Designing an antibody Fv against a FabA/FabZ dehydratase

The target is a bacterial beta-hydroxyacyl-(acyl-carrier-protein) dehydratase of the FabA/FabZ family, whose members act in fatty acid synthesis. The site combines strand residues, a neighbouring helix and flanking loops.

Target sequence: MRPQPRPEAPVEGFFRFDPEAPLYREHFPGNPVVPGTLIIHAFLELLEPTGPWQPRRFRFLRFVPPGEYRYTVEPVEPGCVRCCLWRDGTAAVRGECVR

Starting Fv: VH: EVQLVQSGAEVKKPGASVKVSCKASGYTSTDYTMYWVRQAPGQGLEWIGEIRYRPIILNFNEKFKSRATLTVDTSTSTAYLELSSLRSEDTAVYYCARQDGLDYWGQGTLVTVSS VL: DIQMTQSPSSLSASVGDRVTITCKASQNLGSTVAWFQQKPGKAPKGLIRSATTLESGVPSRFSGSGSGTDFTLTISSLQPEDFATYYCQQHSIGRRTFGQGTKVEIK

This is the structural model for those sequences.
Amino acid sequence: MRPQPRPEAPVEGFFRFDPEAPLYREHFPGNPVVPGTLIIHAFLELLEPTGPWQPRRFRFLRFVPPGEYRYTVEPVEPGCVRCCLWRDGTAAVRGECVR
Amino acid sequence: EVQLVQSGAEVKKPGASVKVSCKASGYTSTDYTMYWVRQAPGQGLEWIGEIRYRPIILNFNEKFKSRATLTVDTSTSTAYLELSSLRSEDTAVYYCARQDGLDYWGQGTLVTVSS
Amino acid sequence: DIQMTQSPSSLSASVGDRVTITCKASQNLGSTVAWFQQKPGKAPKGLIRSATTLESGVPSRFSGSGSGTDFTLTISSLQPEDFATYYCQQHSIGRRTFGQGTKVEIK
Repeated sequence: MRPQPRPEAPVEGFFRFDPEAPLYREHFPGNPVVPGTLIIHAFLELLEPTGPWQPRRFRFLRFVPPGEYRYTVEPVEPGCVRCCLWRDGTAAVRGECVR
Repeated sequence: EVQLVQSGAEVKKPGASVKVSCKASGYTSTDYTMYWVRQAPGQGLEWIGEIRYRPIILNFNEKFKSRATLTVDTSTSTAYLELSSLRSEDTAVYYCARQDGLDYWGQGTLVTVSS
Repeated sequence: DIQMTQSPSSLSASVGDRVTITCKASQNLGSTVAWFQQKPGKAPKGLIRSATTLESGVPSRFSGSGSGTDFTLTISSLQPEDFATYYCQQHSIGRRTFGQGTKVEIK
């Protein structure tokens, strides 16, 4: 029987996507949305010290306007973490990073 | 050469807030993490939280999460720690630190909280 | 949360001695451990990053080793200027934790 890693509480923090960034004024006037690639990049930057990590199965469940949003990262098995970005108490983005 | 220069010592009463600044000089990358550490008199180092720029990513020690605010002003290369609802046990030297090849630390800011 | 347990909490040694300080993590960290030196009244100074990488300008008598849960800082030949307190630090997903420190006194 192999040793099991101990379950851990999700690590949480915040991503802040500046509403005043020129990107949103130039490309998304009136209804700015944070690009999904920027959200994935934020997770990869967060994970970088223990990297490299590869994103997979990211689903974009709700649009994310510029602003500050809670993230969670939960180890699910060795070399795999579940990534979530929360908007108004529900998941807006969900995916995994693996190494 | 990167240098981190912090604001001067503060004396505060319980319940007040303090805002400590940390200005980076020399070459400053926008892809760095600035973290904050405090040290109570005669005690060890205690991590408060960190801010990474581009995108902004904020992480906190759970102990400080509800009272600490981390911000950065990129136009002046200055990071800020604000700690609210101060108590006497918040008396400490507060450091900013950056890890980017070399570790860089500010000189420290003494915050004294007394009645 | 990850806990870092340093040992010993203090030690005394003579100039020229080999000094070993250990740090034990409550979880497997791979190699995301750094070591810091702090002299009285001064800010900490980085010595080692990523468990084994010597920071620029740090004397070669300092070395780091270990991976997983057990990490070691070694001073191969203690010098008078090495009187200080030493801290390990882990940096994992969105969190940093310091060990409680090891005070090194020179006899």

All structures and binding changes here are computed predictions, not observations. Numbering is sequential along each chain. Binder residues carry VH or VL, and residues without a chain name are the target's.

At the start, VH CDR-H2 makes backbone hydrogen bonds to strand residues F14 and R16 and reaches the helix at A42, E45 and L46. VL CDR-L3 meets V11, L46, L47 and P49. Each design is made from the parent, the best design so far, and compared with it.

The first edit is VH I51D, at a CDR-H2 isoleucine with no steady target contact. Predicted binding deteriorates versus the parent. The aspartate makes no lasting contact either, while VH R52 stops packing on E45 and VH P55 leaves F17. The isoleucine probably supports the loop from behind, a role that suits a charged group poorly.

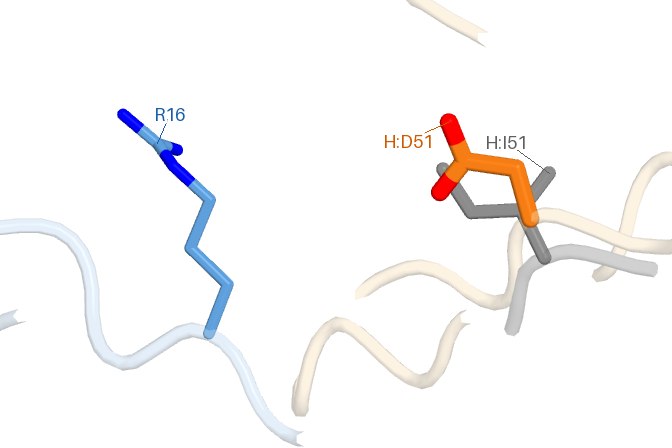
VH I51D near target R16, with the old side chain gray, the new one orange and target residues blue. These views use one predicted model apiece and draw its polar contacts as dashes; the discussion ignores those that don't recur across predictions.

The next design pairs VH I57L with VL S92E. VH I57 packs against F15, A42, E45 and L46, whereas VL S92 only grazes T50. For this variant, the computed strength of binding shrinks sharply. The model cannot place the Fv reliably, so there are no new contacts to read, and this design alone cannot separate the edits.

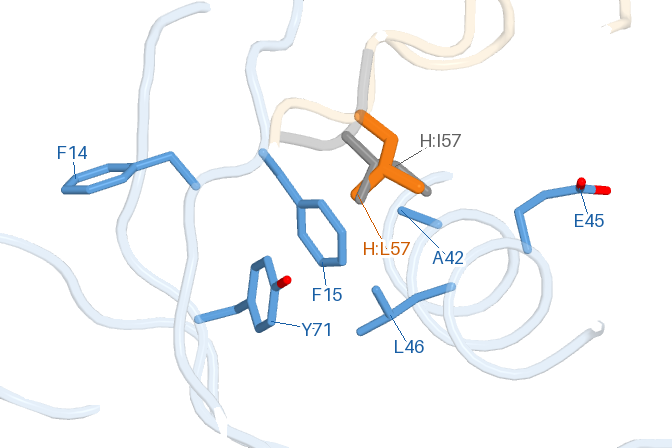
VH I57L with target F14, F15, A42, E45, L46 and Y71.

VH L58Y comes with VL R95L. VH L58 packs on F14 and pairs with its backbone, and VL R95 hydrogen-bonds to the backbone of E12. The prediction is a large setback, with no dependable binding arrangement. Leucine cannot make arginine's side-chain hydrogen bond, and tyrosine may fit poorly beside F14; either could contribute.

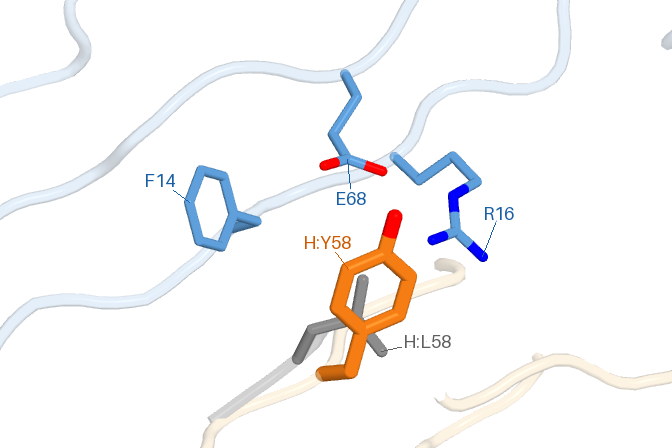
VH L58Y, laid onto the earlier design's pose, with target F14, R16 and E68.

VL Q27R changes a CDR-L1 glutamine that rests against E8. The variant is predicted to perform on par with the parent, which is kept. Arginine also rests on E8 but forms no salt bridge, so the opposite charge seems to add little at this loop.

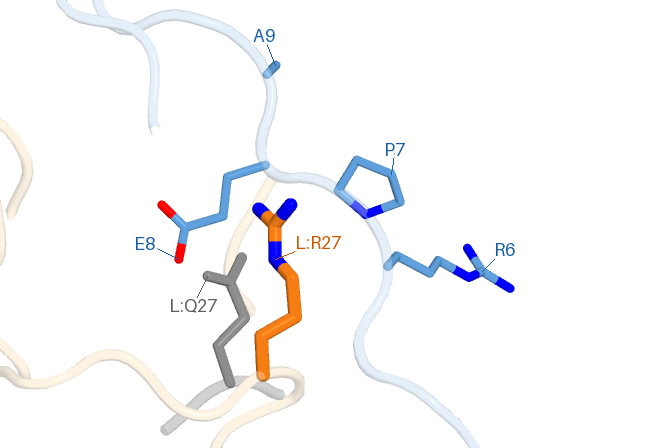
VL Q27R with target R6, P7, E8 and A9.

VH I57L now appears alone, replacing the isoleucine that bridges strand residue F15 and helix residues A42, E45 and L46. Modelled binding falls below the parent's. Leucine keeps F15 and L46 but loses A42 and E45. The side chains are equal in size and both nonpolar, so shape is the likely cause: isoleucine branches closer to the backbone. The drop is smaller than with VL S92E present, suggesting that the glutamate adds its own penalty there.

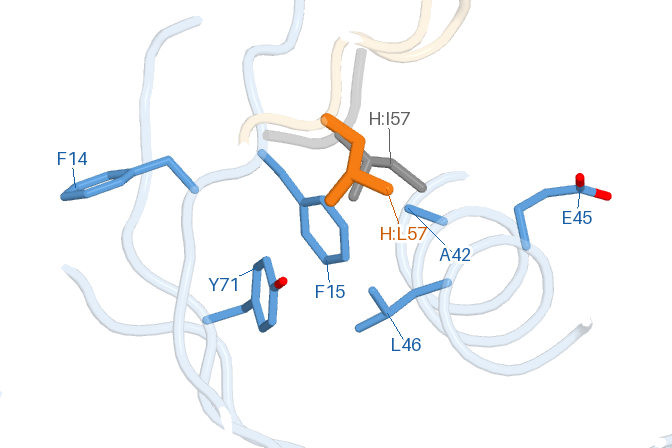
VH I57L with target F14, F15, A42, E45, L46 and Y71.

VH R54K and VH P55L change the CDR-H2 tip, where the arginine brushes H41 and the proline lies against F17 and A42. The predicted strength of binding persists, and the parent stays. VH K54 has no steady contact, VH L55 packs on L38 and A42, and VH R52 loses its packing and salt bridge with E45. New nonpolar contact may offset those losses.

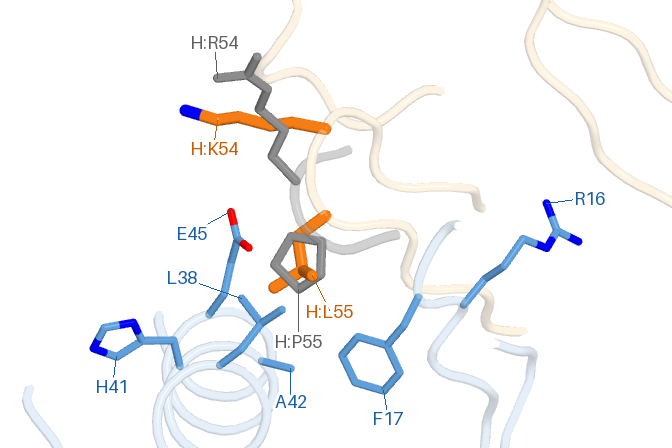
VH P55L and VH R54K with target R16, F17, L38, H41, A42 and E45.

VH L58K puts a positive charge in place of the leucine lying on F14. The computed result is a setback. Lysine keeps the backbone hydrogen bond and gains a salt bridge with E68, but no longer packs on F14, and VH R52 stops packing on E45. An exposed ion pair, competing with water, apparently cannot repay the lost cover of an aromatic ring.

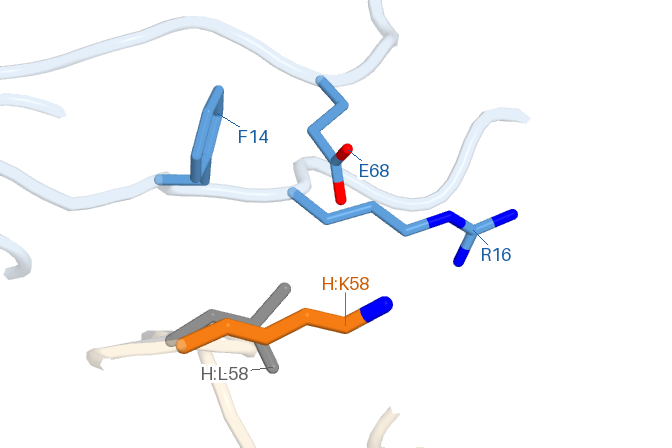
VH L58K with target F14, R16 and E68.

VH I57W substitutes the largest side chain for the isoleucine between F15 and the helix. Against the target, it is expected to perform worse than the parent. No trustworthy pose emerges, so crowding is only a guess, though the leucine result also points to a space that is particular about shape.

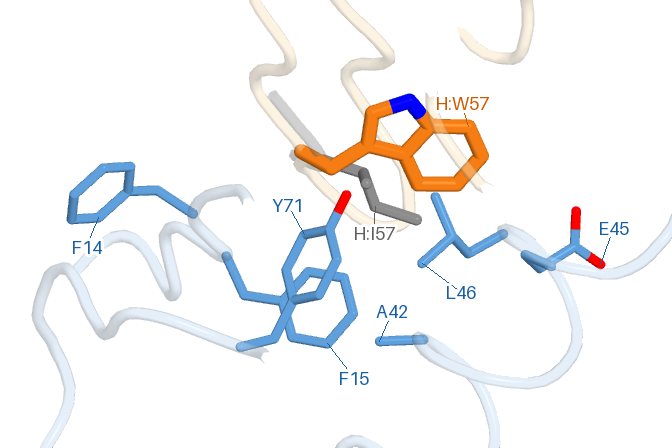
VH I57W with target F14, F15, A42, E45, L46 and Y71.

VL G94Y replaces a CDR-L3 glycine that lightly touches V11, L46 and Y71. Predicted binding weakens relative to the parent. Tyrosine packs on V11, but neighbouring VL I93 comes away from L46 and V73. The loop may need glycine's small size or backbone freedom to sit close.

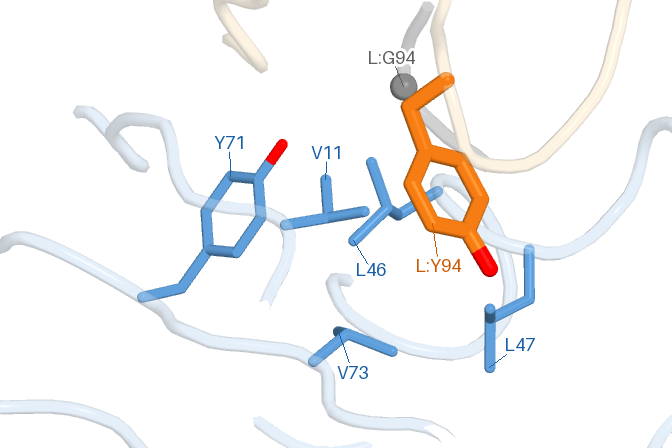
VL G94Y with target V11, L46, L47, Y71 and V73.

VH M34I is combined with VH R52K. The CDR-H1 methionine has no steady target contact, while the arginine packs on E45 and forms a salt bridge with it. The modelled strength of binding grows, and this design becomes the parent. Lysine keeps both interactions, VH I34 stays off the target, and VH P55 trades F17 for H41. CDR-H2 may settle better against the helix, but neither edit can be credited separately.

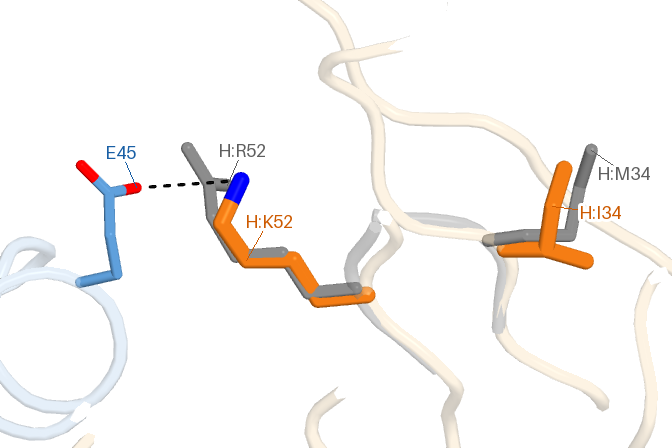
VH R52K and VH M34I with target E45.

VH L58V shortens the side chain that covers F14. This is a predicted setback. Valine preserves the backbone hydrogen bond but loses the packing on F14, as lysine does. Being nonpolar is apparently not enough; the side chain must also reach the ring.

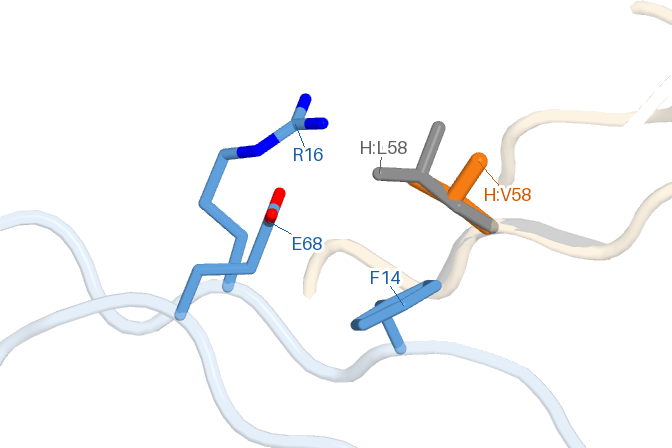
VH L58V with target F14, R16 and E68.

VL G30L adds a side chain at a CDR-L1 glycine with no lasting target contact. In the model, the variant performs worse than the parent. Leucine reaches W53 and R99, and VL L29 gains E8, but VH P55 leaves H41 and VL R95 loses its hydrogen bond to E12. The added contact at the edge probably shifts the Fv at the expense of the main site.

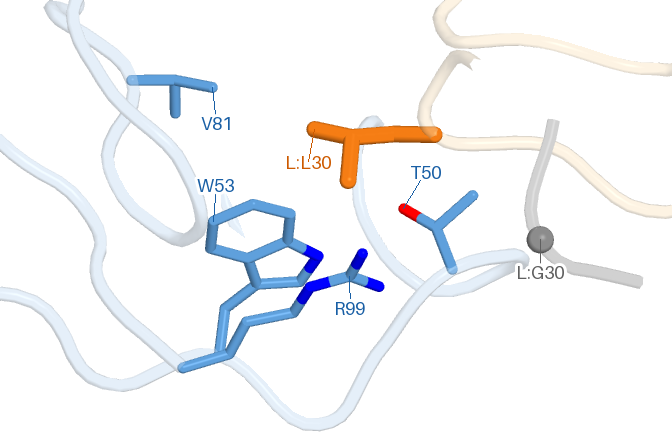
VL G30L, with the old binder laid onto the new pose, beside target T50, W53, V81 and R99.

VH L58D is paired with VL T32S, changing the leucine on F14 and a threonine that skims P49 and T50. Computed binding deteriorates greatly versus the parent, and the Fv finds no reliable placement. Aspartate would cover F14 poorly and could repel nearby E68. That fits the other VH L58 edits, although a contribution from the serine cannot be excluded.

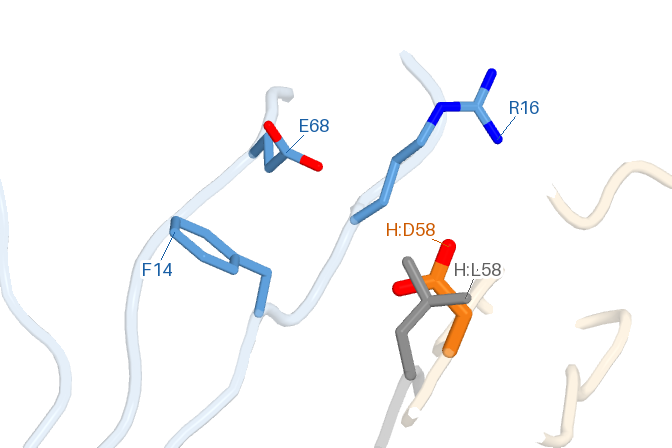
VH L58D with target F14, R16 and E68.

VH P55L returns, now with VH I56F. In this parent the proline contacts H41, A42 and E45, and the isoleucine packs on R16 and pairs with its backbone. The expected strength of binding shrinks. Phenylalanine keeps both interactions with R16, leucine moves onto L38 and A42, and VH K52 loses its packing and salt bridge with E45. Both designs with VH P55L lose that grip on E45, suggesting that proline helps position the loop. The earlier one holds steady, however, so this drop cannot be assigned to leucine alone.

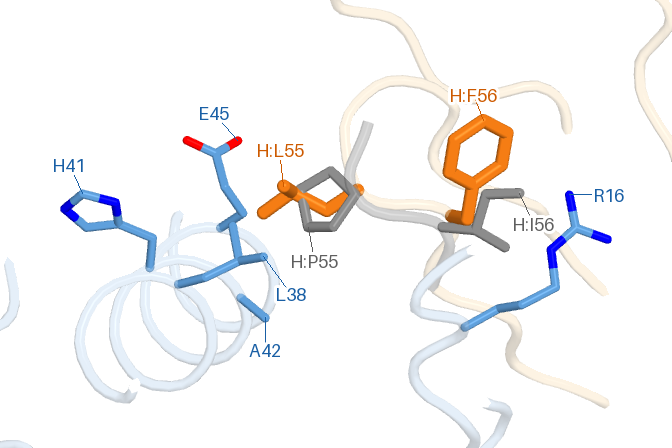
VH P55L and VH I56F with target R16, L38, H41, A42 and E45.

VL H91Y changes the CDR-L3 histidine that sits against P49. The prediction is an improvement, and the edit is carried forward. Tyrosine also packs on P49, while VH K65 gains contact with F14 and VL I93 loses V73. Aromatic faces pair well with proline rings, and the larger, less polar tyrosine probably makes the better partner.

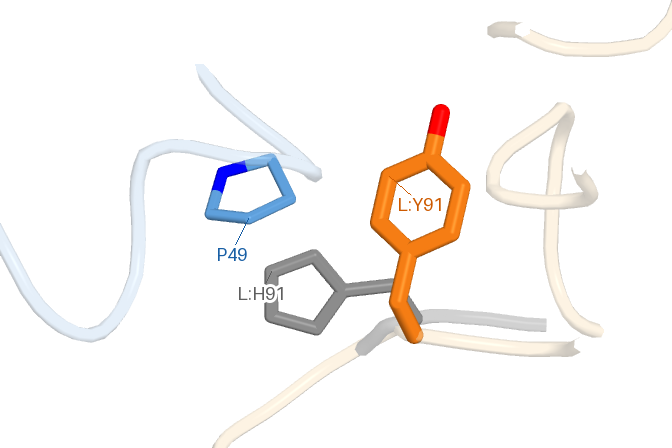
VL H91Y with target P49.

VH K52F comes with VL G94A. The lysine packs on E45, now without a clear salt bridge, and the glycine lies just within reach of V11, L46 and Y71. The variant is predicted to perform far worse than the parent. Phenylalanine still touches E45, alanine packs on V11, and VH P55 exchanges E45 for F17. These modest shifts do not explain so large a drop. Losing the positive charge beside E45 could matter, as could losing the glycine, which would agree with VL G94Y.

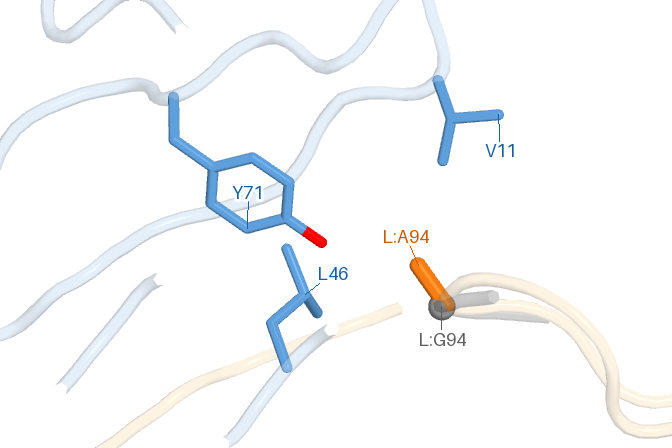
VL G94A with target V11, L46 and Y71.

VH Y53L in CDR-H2 is combined with VH L102T in CDR-H3; neither original residue holds a steady target contact. Predicted binding improves over the parent, and both edits are kept. Neither new residue engages the target, so contacts do not account for the gain. An indirect effect on loop shape or domain pairing is possible, from either edit or both.

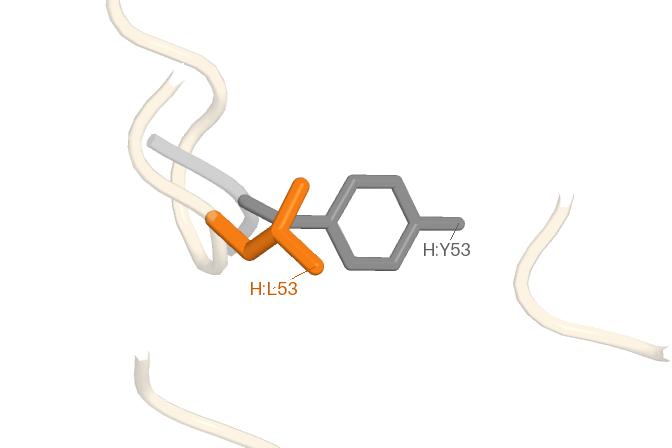
VH Y53L, with no target residue close enough to be drawn.

That design is the best overall, with far better predicted binding than the start and a confidently modelled interface. It carries VH M34I, R52K, Y53L and L102T, together with VL H91Y.

Final Fv: VH: EVQLVQSGAEVKKPGASVKVSCKASGYTSTDYTIYWVRQAPGQGLEWIGEIKLRPIILNFNEKFKSRATLTVDTSTSTAYLELSSLRSEDTAVYYCARQDGTDYWGQGTLVTVSS VL: DIQMTQSPSSLSASVGDRVTITCKASQNLGSTVAWFQQKPGKAPKGLIRSATTLESGVPSRFSGSGSGTDFTLTISSLQPEDFATYYCQQYSIGRRTFGQGTKVEIK

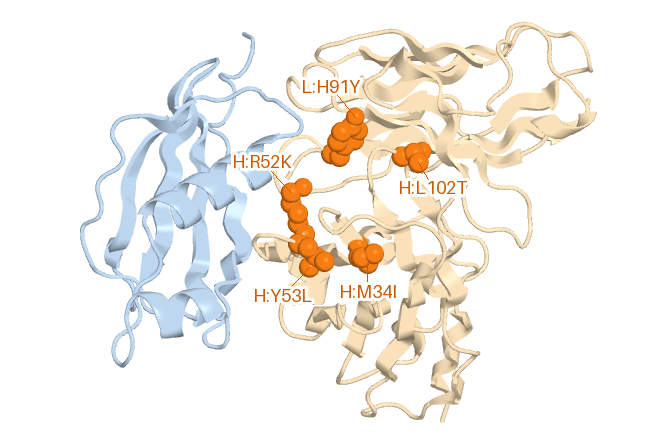
The whole final complex, with the target pale blue, the binder pale orange and side chains that differ from the start as orange spheres.

The predictions favor a binder whose CDR-H2 pairs with the target strand and fits closely against the helix. VH I56 and VH L58 supply the backbone hydrogen bonds to R16 and F14. VH 58 does best with leucine covering F14, and VH 57 with isoleucine among F15, E45 and L46. Lysine at VH 52 and proline at VH 55 are the best-supported choices along the helix, although the final model has no salt bridge to E45. On the VL side, the predictions favor tyrosine at 91 against P49 and glycine at 30 and 94. VL I93 on L47, the hydrogen bonds from VL R95 to E12 and VH N59 to Y71, and the salt bridge from VH K65 to E12 also persist, but none is tested alone.

The edits to avoid, by these predictions, are an acidic residue at VH 51, leucine or tryptophan at VH 57, a short or charged side chain at VH 58, and added bulk at the two VL glycines. Extra contacts to E68, W53 or R99 do not pay when packing or hydrogen bonds at the main site are given up to reach them.